# Antibody Fv variants against yeast SYT1

A methionine, offering both a hydrophobic side chain and a backbone available for hydrogen bonding, marked the site examined on SYT1, an Arf guanine nucleotide exchange factor from Saccharomyces cerevisiae.

Target sequence: SRRSSSIVNALSSFVNLRSSSLSSSRQQHLQQQQQLQQKLDVSLEDLPPVPAPEFSDSCKDFLIKLAPYGKFIGIILTEKDDEFKKNCLNYLLTNCFEFKNDPLDIALRKLLMFLELPKETQQIDRLIMAFSFAYYKAQKSYSKKKGIECPWSNADQVYFIAFSLLMLHTDYFNPNNKSKMTKHDFVDLVHNDKYSGGNEIPMAVLTYFYENVTAK

Starting Fv: VH: QVQLQESGAGLVKPSETLSLTCGVAGGSFSGYYLSWIRQPPGKGLEWIGEIYHSGNETYNPSLKSRVTISVDTSKSQFSLKLSSVTAADTAVYYCARGHFDYWSGFRPFDSWGQGTLVTVSS VL: DIQMTQSPSILSASVGDRVTITCRASQSIGSWLAWYQQKPGKAPTLVIYKASKLESGVPSRFSGTESGTEFTLTISSLQPDDFATYYCQQYSSWPLTFGQGTKLEIK

Structure prediction before any mutation:
């Protein structure tokens, strides 16, 4: 099982990050909605009931209906294992975020600047999996166009590292944790997982991520 | 191109502290990891430790109790101190730089200093 | 600690020969292996990184391959400048470790 409430609290500190690489009008609208939601400290329960998709809605049509929900769009789209909402989430991550130039830690910060991390473990899993797939595709496409080697073997590897970074952030910035995860602990965490391909990532790359995540 | 140069005393007495400095010319420490590596005469190479530009260091467990590596980014220098030396610490000492660039890949020690012999003798 | 075992320790060869040097890791290191060349009185220089990638400025007669935990440096047609000592080195995990070296000498 996975921890959920500590992750949400730890990742709230990313909310103050801004992205200068996002230029789409849709991205600018979402950024404004998220900043307003954060400033007012609004919860999802304080907003009008979430509209159901209509029979004829495209992903774009439904996302437009969800625009007033701002940072909660991720929570809404992952509430259940719903194929249409999954497609909408993929559409959002592909068309409203620009990941191709970003190392994973920066891309994850961008995601969580605009979308609140769900509290339920299964919703977190769906969000981070969708993010990892979109991120991997962007990185692989960019690498191919530039004639350089993609840093990632597959989307599952991205997912494992993204989740490891969330765990590191939660652990490191938890005020109740007296014995914080060290650089060595983090590298051991990643390298000891035999199924994810984490052992293929050298300690220098993991040190890069550790330093960036723990610096704030 | 980046150039690394070791400096420090070439003769150290047993039980004293070996102290070396590595200067970086034509580049910076930012975004790199910096290592000390030694080679006893006629023998192989031994990694002593590394330091990231943030000041975060990692040491070879075989030497950890006696070694300190530090960085001074304002002077573009990093240093090695090895305490309680014996004749077994006689070696050529190299500083070296590993490069990480997310897109162009990772190279371990693509730049080396010319090395400096440190002899431990009374 | 990950042990890196090189073979042979000494290799005698003639100009024009194809030579192969082997390095075996005691556990998985992925592709995170480098080959260095060292001439007497000089610092090592990087030849191959990430098991098979040629460092800039290194002649194309040098190549590297991997199979599991076994890594190979090959010089396809030995030149006079290639007589040196070669070290492999893993950079997957701390501590960073080197093979004991292979001295390539003229026959």

All structures and binding changes were computed by prediction, and none was measured experimentally. Each mutant was compared with the template, the best design up to that point. Antibody residues are labelled heavy or light and numbered sequentially along each chain; all other residues belong to SYT1.

## 1. Heavy F100M

Heavy F100, in CDR-H3, rested against V205 and Y208. Of the template and the methionine mutant, neither was predicted to be the better binder, and the template was kept. Methionine reached the same residues, suggesting that a flexible hydrophobic side chain could replace the ring.

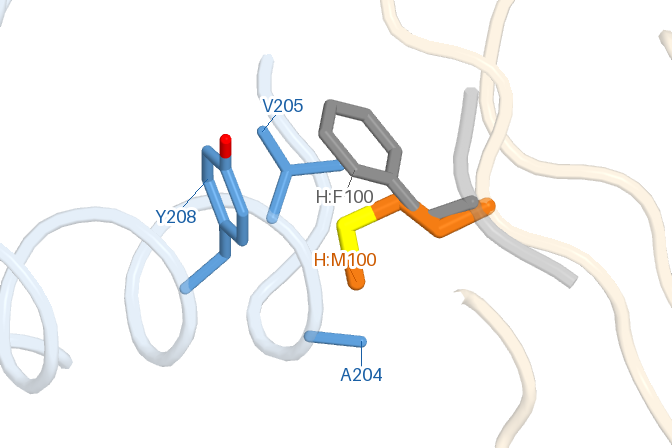
Heavy F100M, with the old side chain in gray, the new one in orange, and target A204, V205 and Y208 in blue. The close-ups each come from a single predicted structure, whose polar contacts are dashed; the discussion ignores those that don't recur across predictions.

## 2. Light S92H

Light S92, in CDR-L3, formed a backbone-to-backbone hydrogen bond with M203. In predicted binding, the histidine mutant far outperformed the template and replaced it. Histidine kept that bond, packed against H191 and hydrogen-bonded to the N199 backbone, so its longer polar side chain probably engaged surface beyond serine's reach. The heavy E57 backbone also gained a bond to K183.

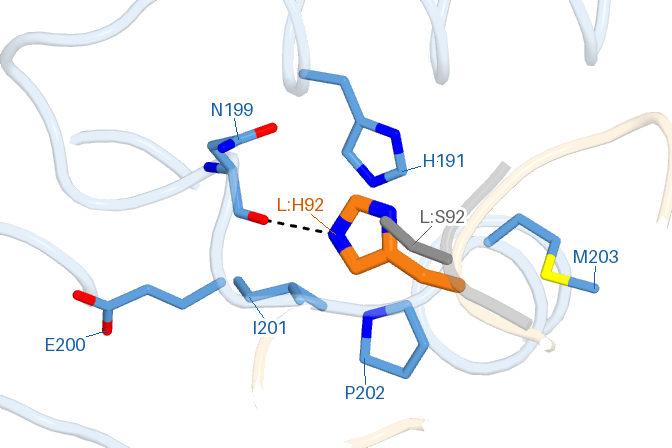
Light S92H beside target H191 and N199 through M203.

## 3. Heavy W103T

Heavy W103, in CDR-H3, lay against Q139, Y142, I148 and P151. With threonine, computed binding strength shrank sharply, and the mutation was dropped. The mutant could not be placed reliably on SYT1. Threonine was presumably too small to cover this broad, largely hydrophobic patch.

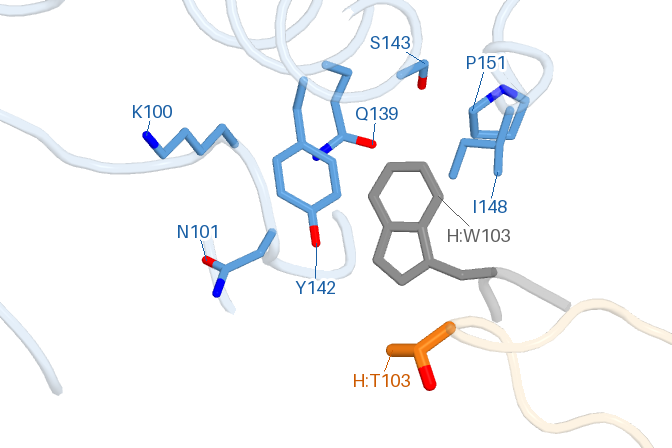
Heavy W103T among target Q139, Y142, I148 and P151.

## 4. Heavy F100S

Serine replaced the heavy F100 ring that contacted V205 and Y208. This mutant was expected to bind more weakly than the template and was set aside. Serine only grazed Y208 and lost V205, which suggested that the position needed nonpolar bulk.

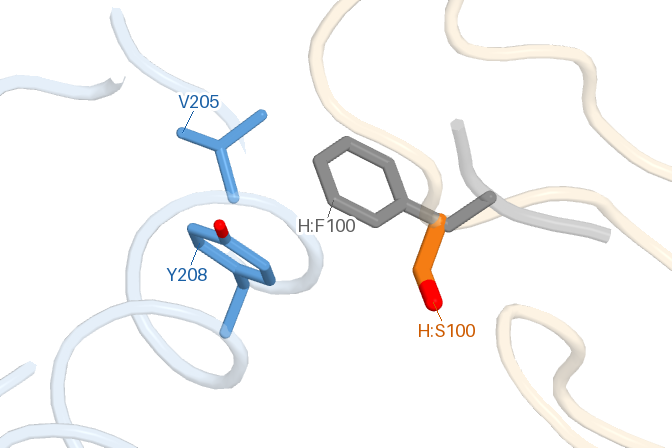
Heavy F100S near target V205 and Y208.

## 5. Heavy F100I

Heavy F100, still against V205 and Y208, was changed to branched isoleucine. Neither design emerged as the better predicted binder, so phenylalanine stayed. Isoleucine retained both contacts and added A204, while packing elsewhere showed gains and losses. Its hydrophobic bulk apparently sufficed.

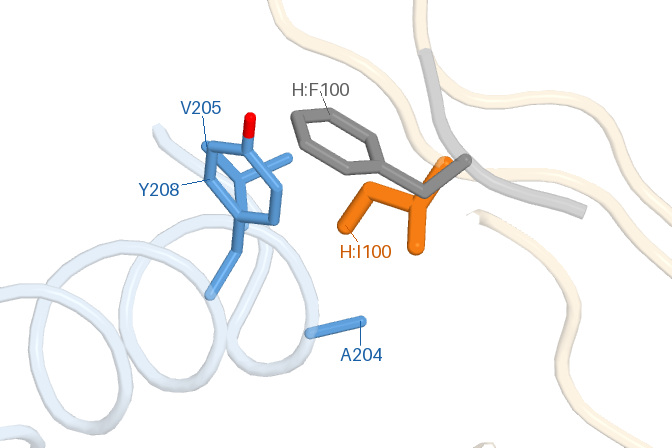
Heavy F100I with target A204, V205 and Y208.

## 6. Heavy F100Y

Tyrosine added a hydroxyl to the heavy F100 ring lying on V205 and Y208. The mutant's modelled binding outperformed the template's, and the mutation was carried forward. Tyrosine touched the same residues, so the contacts did not explain the gain.

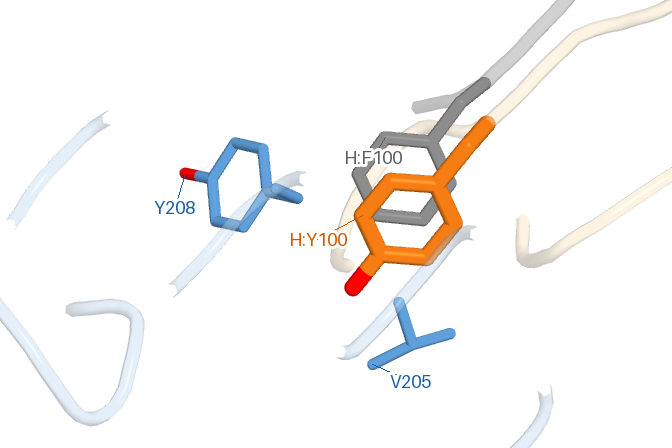
Heavy F100Y beside target V205 and Y208.

## 7. Heavy N56W

Heavy N56, in CDR-H2, hydrogen-bonded to K183 and E211 and also packed against K183. With tryptophan, predicted binding strength fell steeply, leaving the template unchanged. No dependable bound arrangement was obtained. A large indole probably could not fit beside these charged residues while preserving the hydrogen bonds.

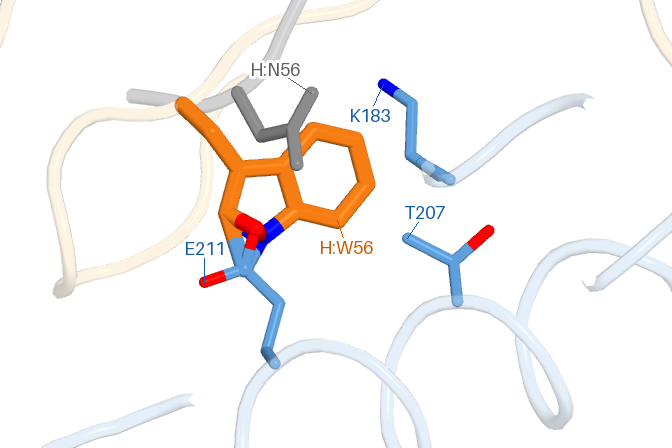
Heavy N56W near target K183, T207 and E211.

## 8. Light W94Y

Light W94, in CDR-L3, spanned K183, H184, V187 and M203. The tyrosine mutant was expected to bind far more weakly than the template and was not retained. Tyrosine kept M203 and hydrogen-bonded to T207 but lost the other packing, and heavy N56 lost its hold on K183. New contacts from heavy Y33 apparently could not make up for the smaller ring.

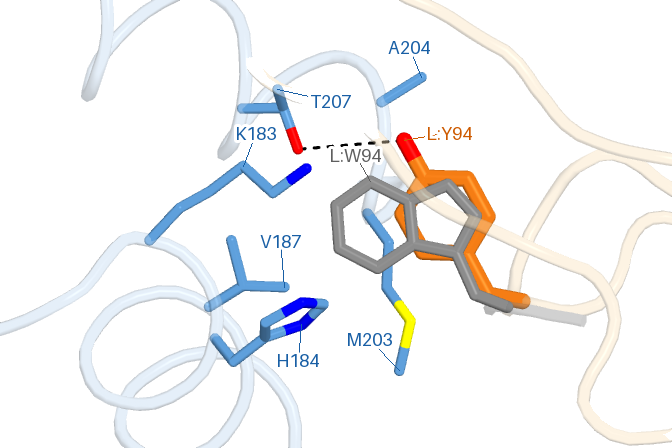
Light W94Y among target K183, H184, V187, M203 and T207.

## 9. Heavy N56S

Heavy N56, bonded to K183 and E211, was shortened to serine. Of the two designs, the better predicted binder was the mutant, which became the template. Serine preserved both hydrogen bonds and packed against E211 instead of K183, while heavy Y33 gained contacts with A204 and T207. A compact polar residue may have let the heavy chain settle more favorably.

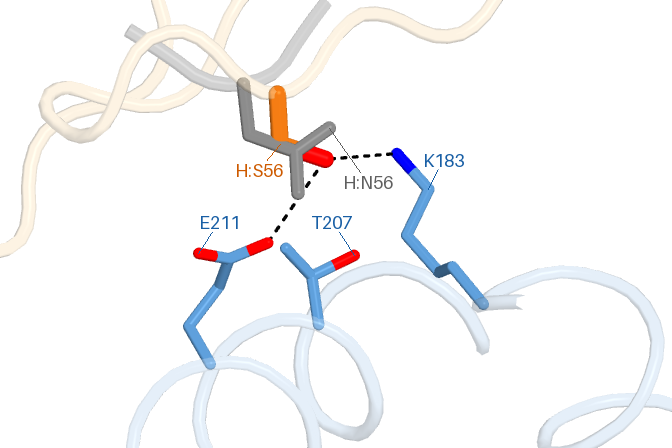
Heavy N56S with target K183, T207 and E211.

## 10. Light S93I

Light S93, in CDR-L3, touched M203 in the template. The isoleucine mutant underperformed in predicted binding, so serine remained. Isoleucine packed against H191 instead, and heavy Y33 and heavy Y52 lost contact with T207. The added bulk may have shifted how the Fv sat on the target.

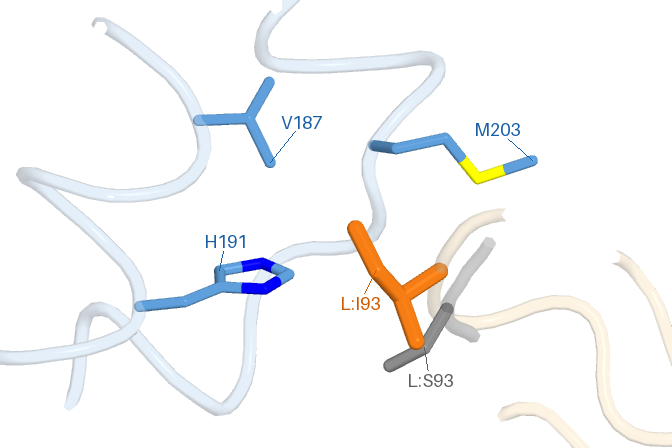
Light S93I beside target V187, H191 and M203.

## 11. Light W32V

Light W32, in CDR-L1, lay against P202 and hydrogen-bonded to the E200 backbone. With valine, computed binding strength shrank, and tryptophan was kept. Valine still reached P202, but its side chain could not donate a hydrogen bond, a likely reason for the decline. Heavy S56 also lost its bond to E211.

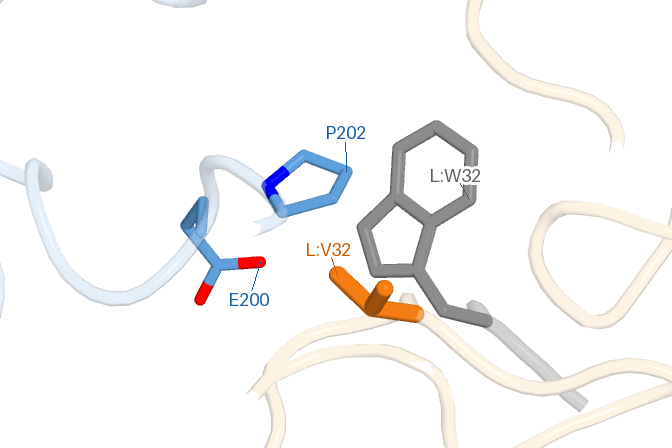
Light W32V near target E200 and P202.

## 12. Light K50H

Light K50, in CDR-L2, formed a salt bridge with E149. The histidine mutant was expected to bind about as tightly as the template, which stood. Histidine made only marginal contact with E149, but light K53 still paired with that glutamate, perhaps making the lost bridge dispensable.

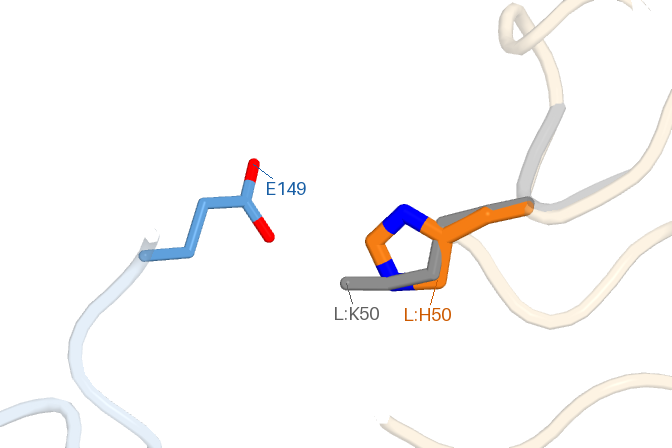
Light K50H beside target E149.

## 13. Light G30S

Light G30, in CDR-L1, had no consistent contact with SYT1. Between the template and the serine mutant, predicted binding favored neither, and glycine stayed. Serine merely brushed N199 and E200, probably too lightly to matter.

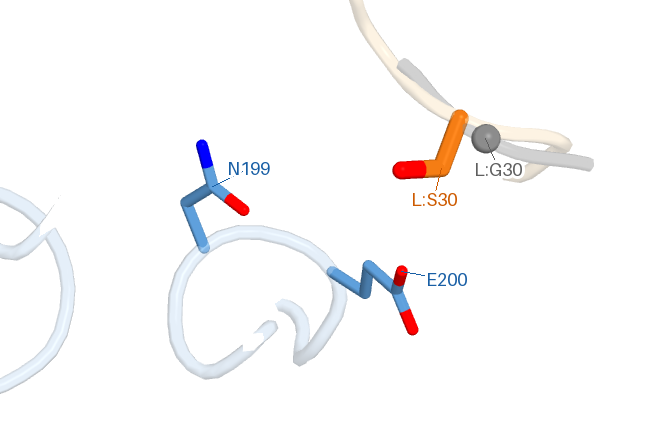
Light G30S near target N199 and E200.

## 14. Light G30I

The larger isoleucine replaced light G30, which lacked a steady target partner. The mutant's modelled binding paralleled the template's, and the mutation was not adopted. Isoleucine packed against E200 and light H92 engaged H191, but the contacts did not explain why no benefit followed.

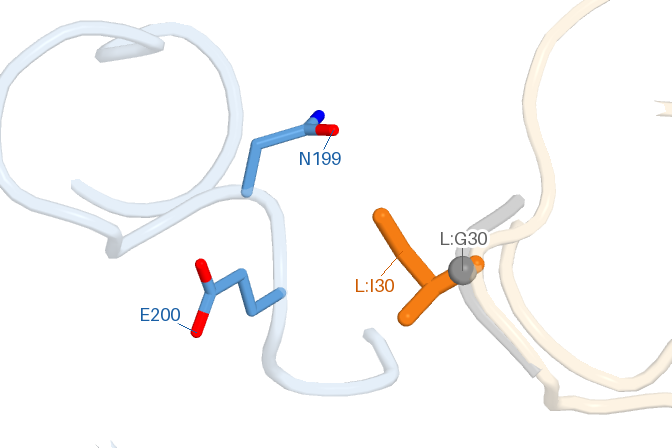
Light G30I with target N199 and E200.

## Final design

The best design combined light S92H, heavy F100Y and heavy N56S. It was predicted to bind far better than the starting Fv, with a confidently modelled interface.

Final Fv: VH: QVQLQESGAGLVKPSETLSLTCGVAGGSFSGYYLSWIRQPPGKGLEWIGEIYHSGSETYNPSLKSRVTISVDTSKSQFSLKLSSVTAADTAVYYCARGHYDYWSGFRPFDSWGQGTLVTVSS VL: DIQMTQSPSILSASVGDRVTITCRASQSIGSWLAWYQQKPGKAPTLVIYKASKLESGVPSRFSGTESGTEFTLTISSLQPDDFATYYCQQYHSWPLTFGQGTKLEIK

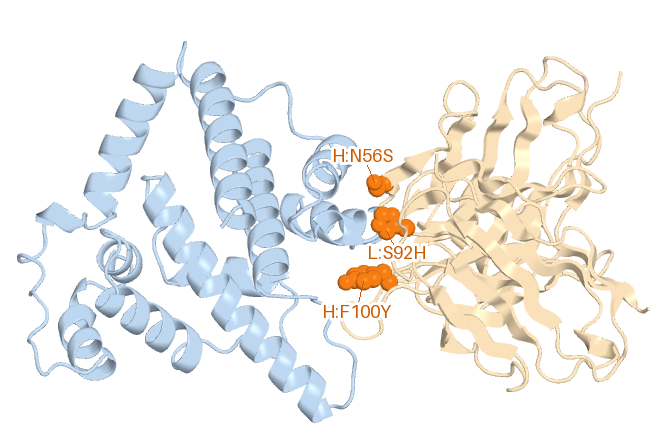
The final complex, with SYT1 in pale blue, the Fv in pale orange, and side chains that differ from the start as orange spheres.

## What SYT1 wanted from a binder

The predictions favored large aromatic anchors: heavy W103 on the Y142, I148 and P151 patch, light W94 across K183, H184, V187 and M203, and light W32 at P202 and the E200 backbone. Heavy position 100 needed bulk against V205 and Y208, with tyrosine the best residue tested.

Among polar positions, they favored histidine at light 92, reaching the N199 backbone, and a small hydrogen-bonding residue at heavy 56, beside K183 and E211. Light positions 30 and 50 tolerated the mutations tested without gain.

The changes to avoid, by these predictions, were shrinking the tryptophan anchors, placing a small polar residue at heavy 100, and adding hydrophobic bulk at heavy 56 or light 93.